# Fitting a nanobody to dihydrofolate reductase

The nanobody covers a patch of helices and loops on dihydrofolate reductase from a Bacteroidota bacterium, where aromatic and aliphatic side chains lie among polar ones.

Target sequence: MGKIILNLAISLDGFMADEAGGVDWLNDFLRPDEDYGMKDFFTQCGTAIMGSKTYEQTLSFNYWYGDMEGVVFTSKELPPLEGRTIHFVDGDPATIVKGLRKKHKDSWLVGGASLIAQFVNNHLLDELIVTVVPRLIGKGIGLCPDINEIQKLRLMENKRFDDGVVQLKYSIDH

Starting nanobody: QVQLVESGGGLVQVGGSLRLSCVVSGSSSFLYLMGWYRQAPGKRREMVADIFLFVLANYAGSVKGRFTISRDNAKKTSYLQMNNVKPEDTGVYYCRLKSDSDYWGQGTQVTVSS

Computed backbone of the complex, before any changes:
Amino acid sequence: MGKIILNLAISLDGFMADEAGGVDWLNDFLRPDEDYGMKDFFTQCGTAIMGSKTYEQTLSFNYWYGDMEGVVFTSKELPPLEGRTIHFVDGDPATIVKGLRKKHKDSWLVGGASLIAQFVNNHLLDELIVTVVPRLIGKGIGLCPDINEIQKLRLMENKRFDDGVVQLKYSIDH
Amino acid sequence: QVQLVESGGGLVQVGGSLRLSCVVSGSSSFLYLMGWYRQAPGKRREMVADIFLFVLANYAGSVKGRFTISRDNAKKTSYLQMNNVKPEDTGVYYCRLKSDSDYWGQGTQVTVSS
Repeated sequence: MGKIILNLAISLDGFMADEAGGVDWLNDFLRPDEDYGMKDFFTQCGTAIMGSKTYEQTLSFNYWYGDMEGVVFTSKELPPLEGRTIHFVDGDPATIVKGLRKKHKDSWLVGGASLIAQFVNNHLLDELIVTVVPRLIGKGIGLCPDINEIQKLRLMENKRFDDGVVQLKYSIDH
Repeated sequence: QVQLVESGGGLVQVGGSLRLSCVVSGSSSFLYLMGWYRQAPGKRREMVADIFLFVLANYAGSVKGRFTISRDNAKKTSYLQMNNVKPEDTGVYYCRLKSDSDYWGQGTQVTVSS
């Protein structure tokens, strides 16, 4: 019953980050009176899925995703975070996802870009939530730079916000 | 240099509310992780709440449901809303910023009285 959901912000011109991996263009949108539905999204999620670089970044901040369990795709030996249930896996993503779909709560595909491409290319991603921020940044790390074929999306929801943010929710049919 | 200045501390009665603010000045580093820690007399400094980008806020178990962290990156400000305070909430509250480096404020005293 659990879905595999990608949920991320992009610039209007399609970038997740600038060339240095920075997100300064998000500053005006990190504010107290609007969370773009993120609190509700995280309440529905029980597992955070990520690659090794994303996990290493999480370690550097000593931060974790609330009560979520972790699934980290890596061949490296990486340290755990105290008090967290984190599974380090070096296997076929399809096998791991099969187990995650049996859970009651959804799983959030955090990133990074290589793991996102693997999930898309192997038809493992169920939903895509894209928060489009009203900024043009010109260059950077694109949303899905390494997909191997055109994939069909079905629009499920769209929402505009007073600050010019637009949020789009798509399903991906297998 | 980067400086973190807390405000809003003081005396509050049991069951009352208090709002702490932390303003970041100096360097233009992106404000990735903002947090609040506290230290009671004779105890170690403990995490109260933190928040990273759009991502879920974390709370210490003892404050969950009573305290709320929020941020306003345009104003370089972090907030801690403290509701239904208890005597064990008494302590010095420190603002934290983690960006390229780990920065701390000087602290603000919160005293909960009966």

Every structure and effect on binding described here comes from computation, not experiment. Numbering runs sequentially along each chain, not by an antibody scheme, and residues belong to the nanobody unless marked as the target's.

## N58H/K98R

N58 in CDR2 hydrogen-bonds to the backbone of target W64, and K98 in CDR3 rests against target F61. What happens with histidine and arginine in their places?

Predicted binding is far weaker, and the variant cannot be placed reliably on the target. Arginine keeps the charge, so a disturbed hydrogen bond at 58 is a plausible cause, though neither edit is tested alone.

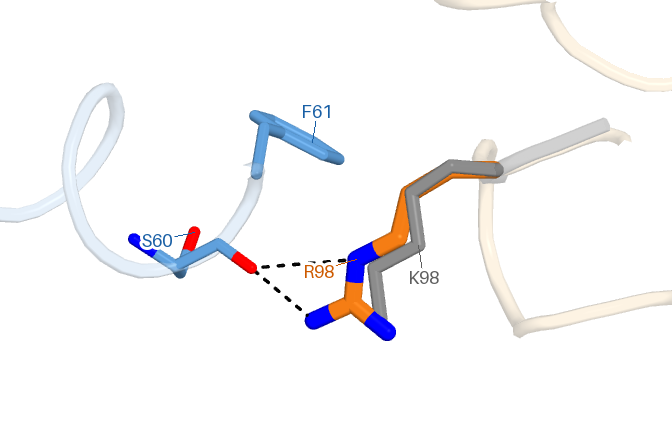
K98R beside target S60 and F61, with the old side chain gray, the new one orange and target residues blue. Here and below, any dashes link polar atoms that lie close in one sampled model; some don't hold up in repeat predictions, and the text doesn't count them.

## F30V/L33S/L56R/K98G

F30 in CDR1 lies against target V23, D24, N27 and L30, while L33 grazes target F61 and Y63. L56 in CDR2 meets target F42, and K98 meets target F61. How do three smaller residues and an arginine fare?

The variant is a much poorer predicted binder, with no dependable pose. Together the edits probably strip away nonpolar surface and put a charge beside an aromatic ring.

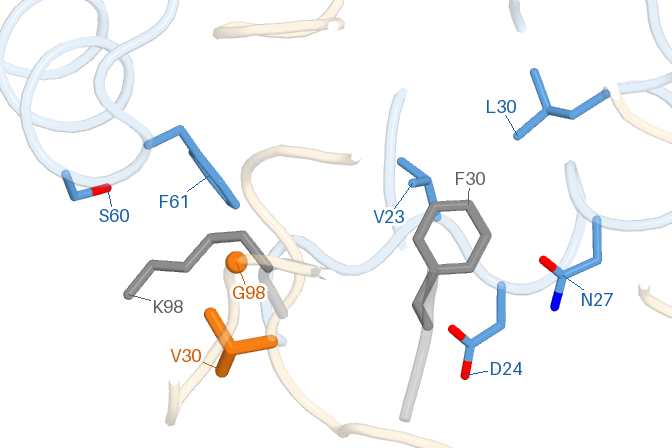
F30V and K98G, overlaid on the earlier pose, near target V23, D24, N27, L30 and F61.

## F30Y/L33K/F54L/R96T

F54 in CDR2 nestles among target L26, F29, L30 and Y36. F30 also touches target L30, while L33 and CDR3's R96 brush target F61. What follows from changing all four?

The edits are expected to reduce affinity sharply, and the binding geometry is uncertain. Leucine may underfill the space around 54, and lysine at 33 may suit its aromatic neighbours badly.

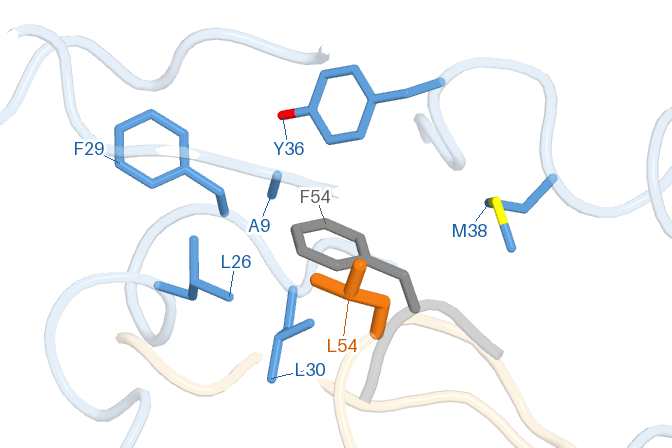
F54L among target L26, F29, L30 and Y36.

## F30Y/Y32R/F54M/L56Y

F30 and F54 both contact target L30, Y32 in CDR1 leans on target F61, and L56 adjoins target F42. What does redistributing the aromatic rings do?

Predicted binding is again much weaker. No trustworthy complex emerges, so the loss of rings at 32 and 54, or crowding at 56, can only be suspected.

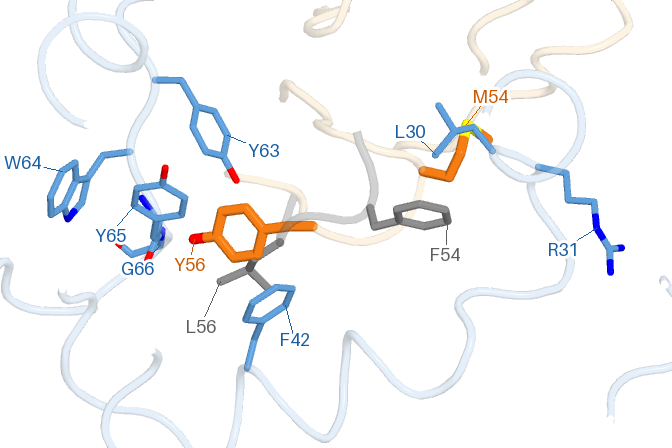
F54M and L56Y, overlaid on the earlier pose, near target L30, F42, Y63 and Y65.

## F30H/Y32F/L33Y

Within CDR1, F30 covers target V23 and L30, Y32 meets target F61, and L33 just reaches target F61 and Y63. How does a different set of rings compare?

It makes a far poorer predicted binder, without a settled pose to explain why. Tyrosine may be too bulky at 33. The starting design remains the running best.

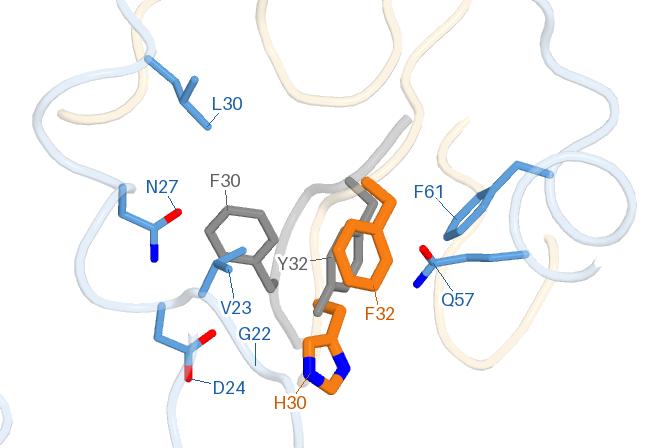
F30H and Y32F, overlaid on the earlier pose, near target V23, D24, N27, L30 and F61.

## F54W/L56P

F54 sits among target L26, F29, L30 and Y36. L56 touches target F42 and hydrogen-bonds through its backbone to target Y63. What do tryptophan and proline bring?

They are expected to enhance affinity, and both enter the running best. W54 keeps the old contacts, reaches target D35 and M38, and hydrogen-bonds to the backbone of target F29, which phenylalanine's side chain cannot do. P56 preserves leucine's contacts and may stiffen the loop. Either edit could supply the gain.

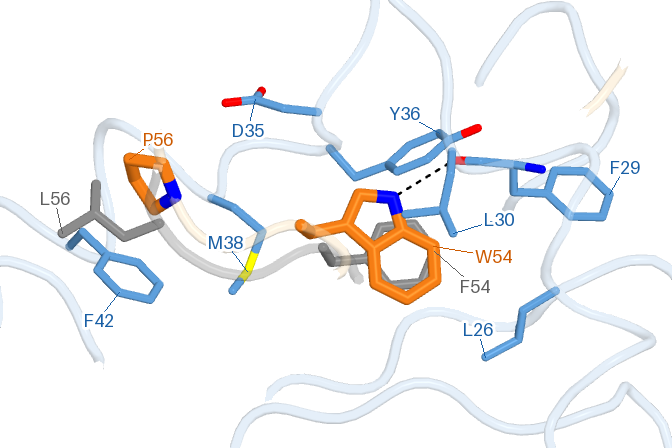
F54W and L56P with target L26, F29, L30, D35, Y36, M38 and F42.

## L31A/V55N

L31 in CDR1 skims target N27 and L30, and V55 in CDR2 lies against target F42, Y63 and Y65. What comes of shrinking one and making the other polar?

Predicted binding is stronger, and both edits carry forward. N55 still touches target F42 and now hydrogen-bonds to target Y63, suggesting that a small amide suits this tyrosine. A31 makes little contact. Elsewhere, framework Y37 gains a hydrogen bond to target N62 and P56 reaches target M38 and K39, although framework D72 leaves target P32.

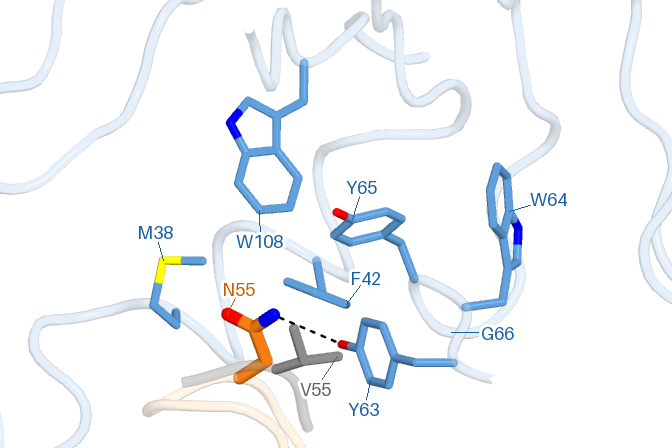
V55N beside target F42, Y63 and Y65.

## P56G/R96E

P56 now rests on target M38, K39 and F42, while R96 hydrogen-bonds to the backbone of target S60 and F61. How do glycine and a reversed charge perform?

This is a much poorer predicted binder, with no reliable placement. Glycine probably sacrifices packing and rigidity, and glutamate cannot replace arginine as a donor to backbone carbonyls.

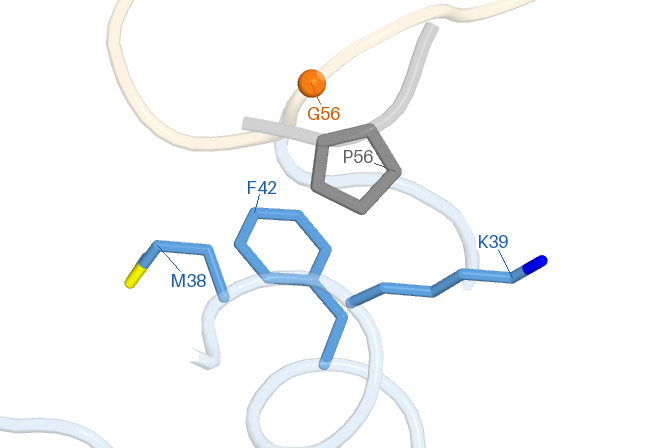
P56G, overlaid on the earlier pose, near target M38, K39 and F42.

## S29D/Y32H/F52V/P56D

S29 in CDR1 grazes target D24, and Y32 touches target F61 and hydrogen-bonds to the backbone of target V23. F52 in CDR2 meets target F61 and Y63, and P56 meets target M38, K39 and F42. What is the effect of two acids and two smaller side chains?

Predicted binding is far weaker, leaving the pose unresolved. D29 could repel target D24, while V52 and D56 may give up nonpolar packing.

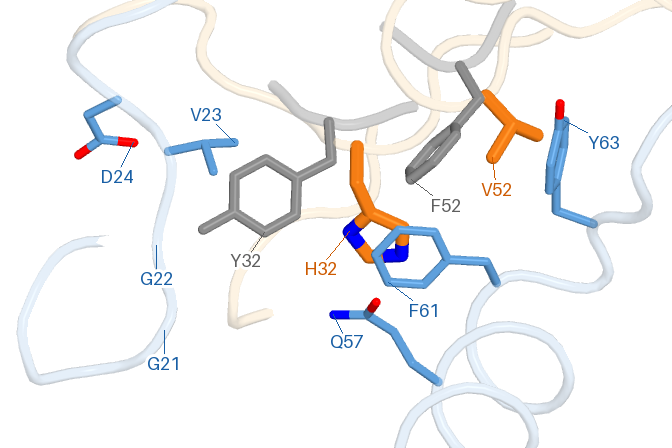
Y32H and F52V, overlaid on the earlier pose, near target V23, F61 and Y63.

## F30L/M34V/K98P/S101G

By now F30 only brushes target D24, N27 and L30. K98 lies against target S60 and F61, while M34 in CDR1 and S101 in CDR3 have no lasting target contact. What does trimming all four do?

It yields a better predicted binder, which becomes the running best. Of the new residues, only P98 steadily touches the target, at F61. D50 gains contact with target Y63 and S99 with target F61, but F52 leaves target F61 and D100 approaches the like-charged target D24. These contacts do not clearly explain the gain; loop shape may matter.

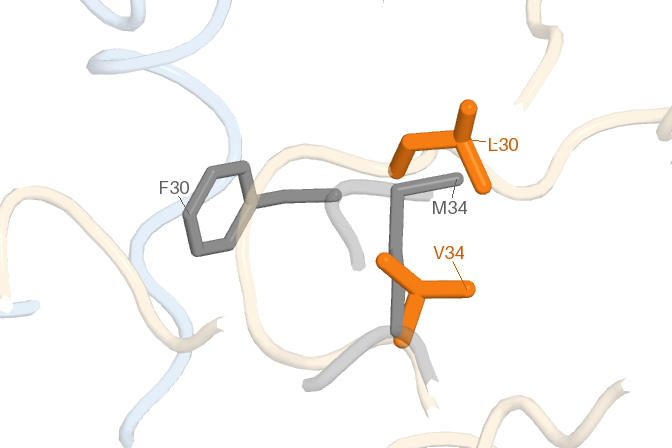
F30L and M34V, with the old binder overlaid on the new pose.

## D50G/N55F

D50 in CDR2 rests against target Y63. N55 hydrogen-bonds to that tyrosine and touches target F42. How do glycine and phenylalanine compare?

They are expected to reduce affinity greatly. F55 reaches target M38, F42, Y63 and W108 but forfeits the side-chain hydrogen bond, and G50 loses contact. W54 also loses its bond to target F29, suggesting that the large ring displaces the loop. Broader contact at one position need not improve the whole interface.

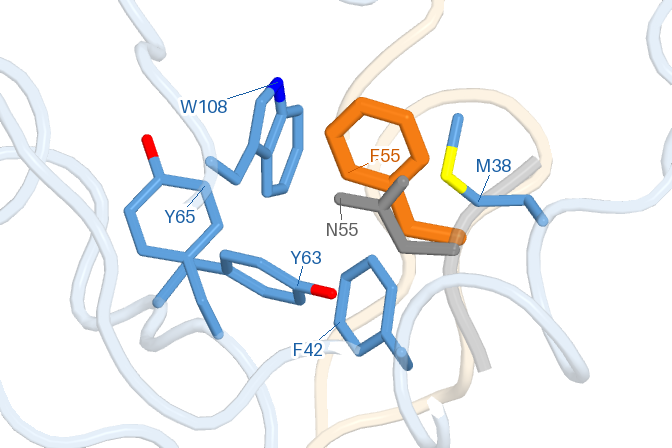
N55F among target M38, F42, Y63 and W108.

## A31L/W54F/P98K/D100S

A31 touches target N27, W54 fills its pocket and bonds to target F29, P98 meets target F61, and D100 sits near target D24. What happens when three starting residues return and the acid is removed?

Predicted binding is about the same, so the running best stands. F54 makes fewer contacts and loses the hydrogen bond, whereas L31 reaches target V23 and L26, K98 retains target F61, and Y32 bonds to target D24. These contacts, with relief of charge repulsion by S100, may offset the smaller ring.

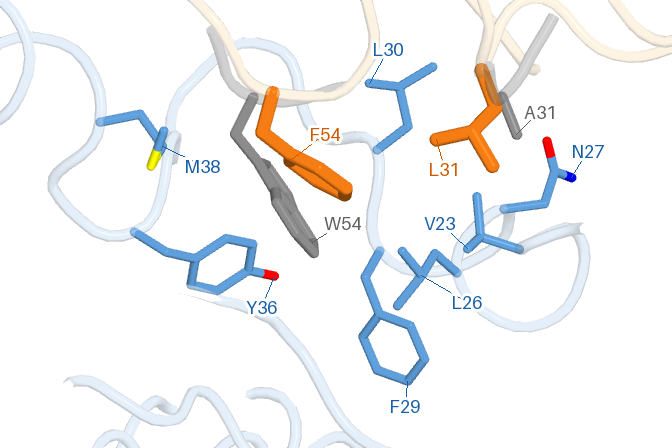
W54F and A31L with target V23, L26, N27, F29, L30 and Y36.

## A31R/N58Y

A31 adjoins target N27, and N58 hydrogen-bonds to the backbone of target W64. What do much larger side chains do here?

The variant is a far poorer predicted binder and has no credible pose. As with N58H, losing the amide's hydrogen bond is a possible cause, but arginine at 31 could also interfere.

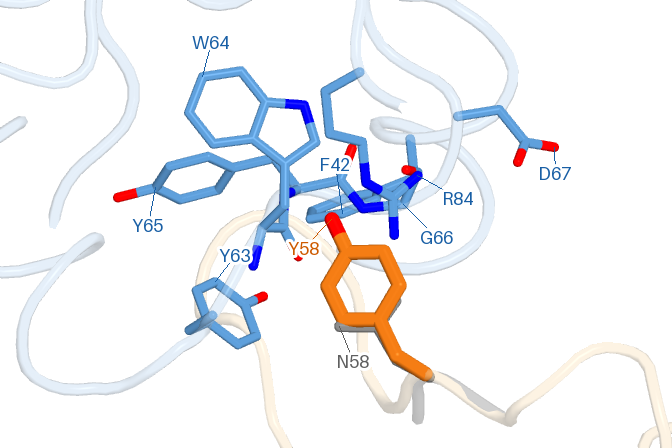
N58Y, overlaid on the earlier pose, near target Y63, W64, Y65 and G66.

## A31K/L33M/L53E/N55E

A31 meets target N27, L33 lies on target F61 and Y63, L53 in CDR2 touches target L30, and N55 bonds to target Y63. How are three charges and a methionine received?

Predicted binding is much weaker, and no clear arrangement emerges. The glutamates flanking W54 would probably have to shed water in largely nonpolar surroundings, which is costly.

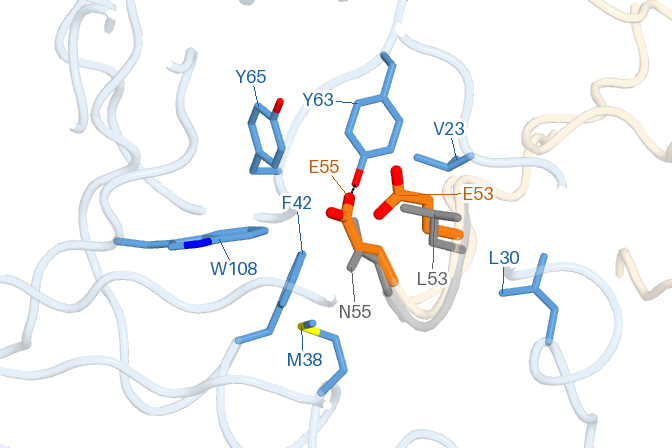
N55E and L53E near target L30, F42 and Y63.

## S29G/Y32W

S29 now hydrogen-bonds to target D24 and N27, and Y32 leans on target V23. What results from removing one side chain and enlarging the other?

Expected affinity is essentially unchanged, and neither edit is kept. G29 loses serine's hydrogen bonds, while W32 spreads across target V23, D24 and F61 and bonds to that aspartate. The gains and losses may cancel.

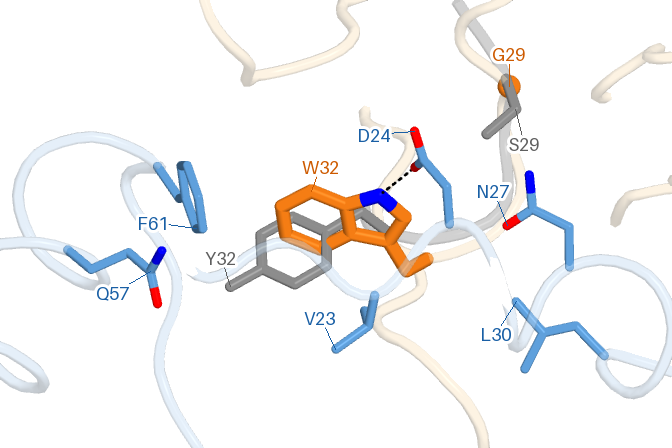
Y32W and S29G with target V23, D24, N27 and F61.

## L33W/N58F

L33 contacts target F61 and Y63, and N58 bonds to the backbone of target W64. What if both become aromatic?

The pair is expected to reduce affinity substantially. W33 has the same partners as leucine, while F58 trades the hydrogen bond for contact with target R84. Y37 also switches its bond from target N62 to the backbone of target F61. The result fits a preference for asparagine at 58, though bulk at 33 may contribute.

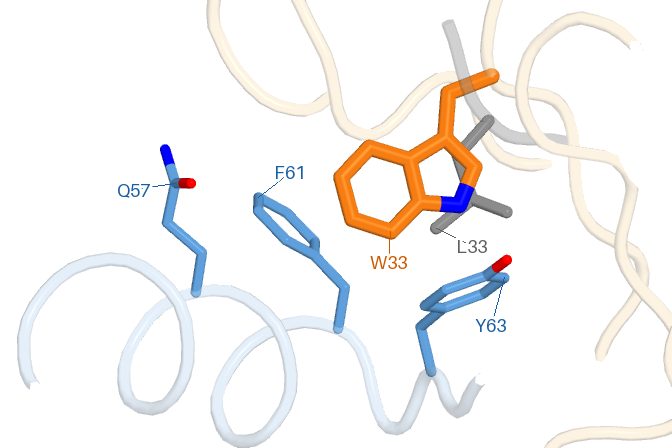
L33W beside target Q57, F61 and Y63.

## Y32F/P98L

Y32 touches target V23, and P98 touches target F61. What follows from dropping the hydroxyl and replacing proline with leucine?

Predicted binding is weaker, so the running best is unchanged. Both positions keep their partners, and F32 adds target F61. However, L33 loses target F61, W54 loses target D35, and R96 loses its bond to target S60. The cost may lie in these indirect shifts.

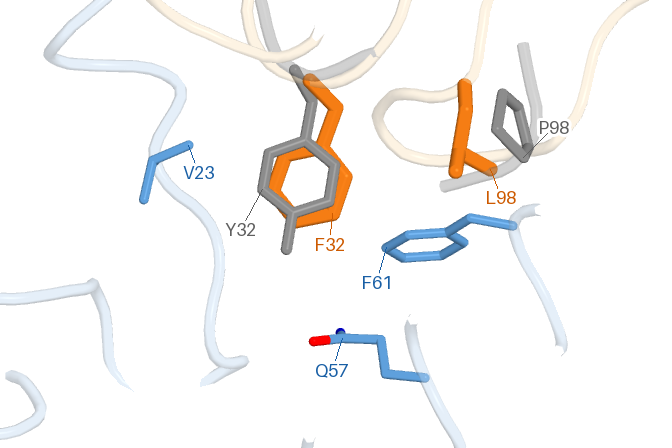
Y32F and P98L with target V23, Q57 and F61.

## A31G/Y32M/F52Y

A31 rests on target N27, Y32 on target V23, and F52 on target Y63. How do glycine, methionine and tyrosine fare?

They give a better predicted binder and are all kept. Y52 spans target F61 and Y63, M32 retains target V23, and G31 only grazes target L30. S28 gains a hydrogen bond to target D24, W54 reaches target T131, and P56 regains target M38. A more flexible CDR1 may let CDR2 settle further in, but no single edit can be credited.

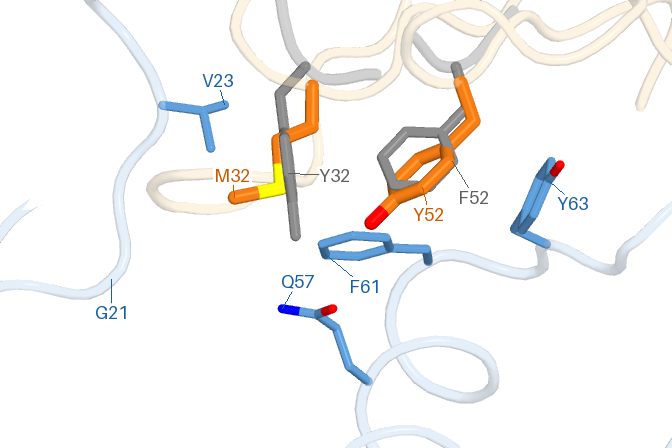
Y32M and F52Y with target V23, F61 and Y63.

## What this target wants

The overall best carries F30L/L31G/Y32M/M34V/F52Y/F54W/V55N/L56P/K98P/S101G. Its interface is confidently modelled, and predicted binding is far stronger than at the start.

Final nanobody: QVQLVESGGGLVQVGGSLRLSCVVSGSSSLGMLVGWYRQAPGKRREMVADIYLWNPANYAGSVKGRFTISRDNAKKTSYLQMNNVKPEDTGVYYCRLPSDGDYWGQGTQVTVSS

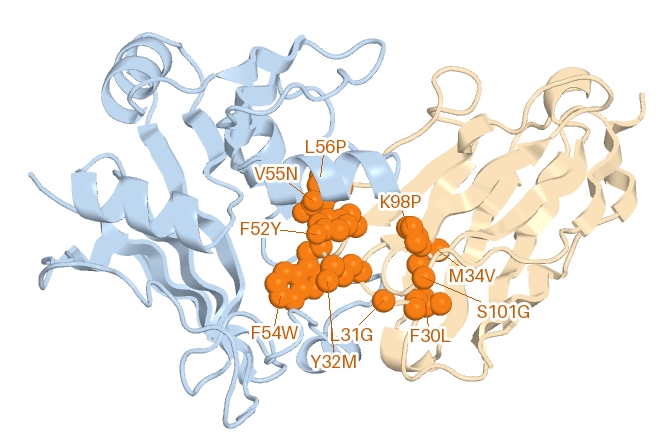
The final complex, with the target pale blue, the binder pale orange and side chains that differ from the start as orange spheres.

The predictions favor an interface centred on CDR2, though the edits come in groups and each positional preference is an inference. Position 54 suits a large aromatic against target L26, L30 and Y36: tryptophan adds a hydrogen bond, but phenylalanine can serve. Beside it, the favored residues are a small amide at 55 for target Y63, proline at 56 against target M38, K39 and F42, and asparagine at 58 for the backbone of target W64.

Around target F61 and Y63, the predictions favor an aromatic at 52, leucine at 33 and arginine at 96 to bond with the nearby backbone, with proline or lysine at 98. Framework Y37 and R71 to N73 extend the interface, while positions 30 to 32 tolerate several uncharged side chains.

The changes to avoid are those seen in much poorer predicted binders: charges at 53, 55 or 56, a large ring at 55, and replacement of L33, N58 or R96.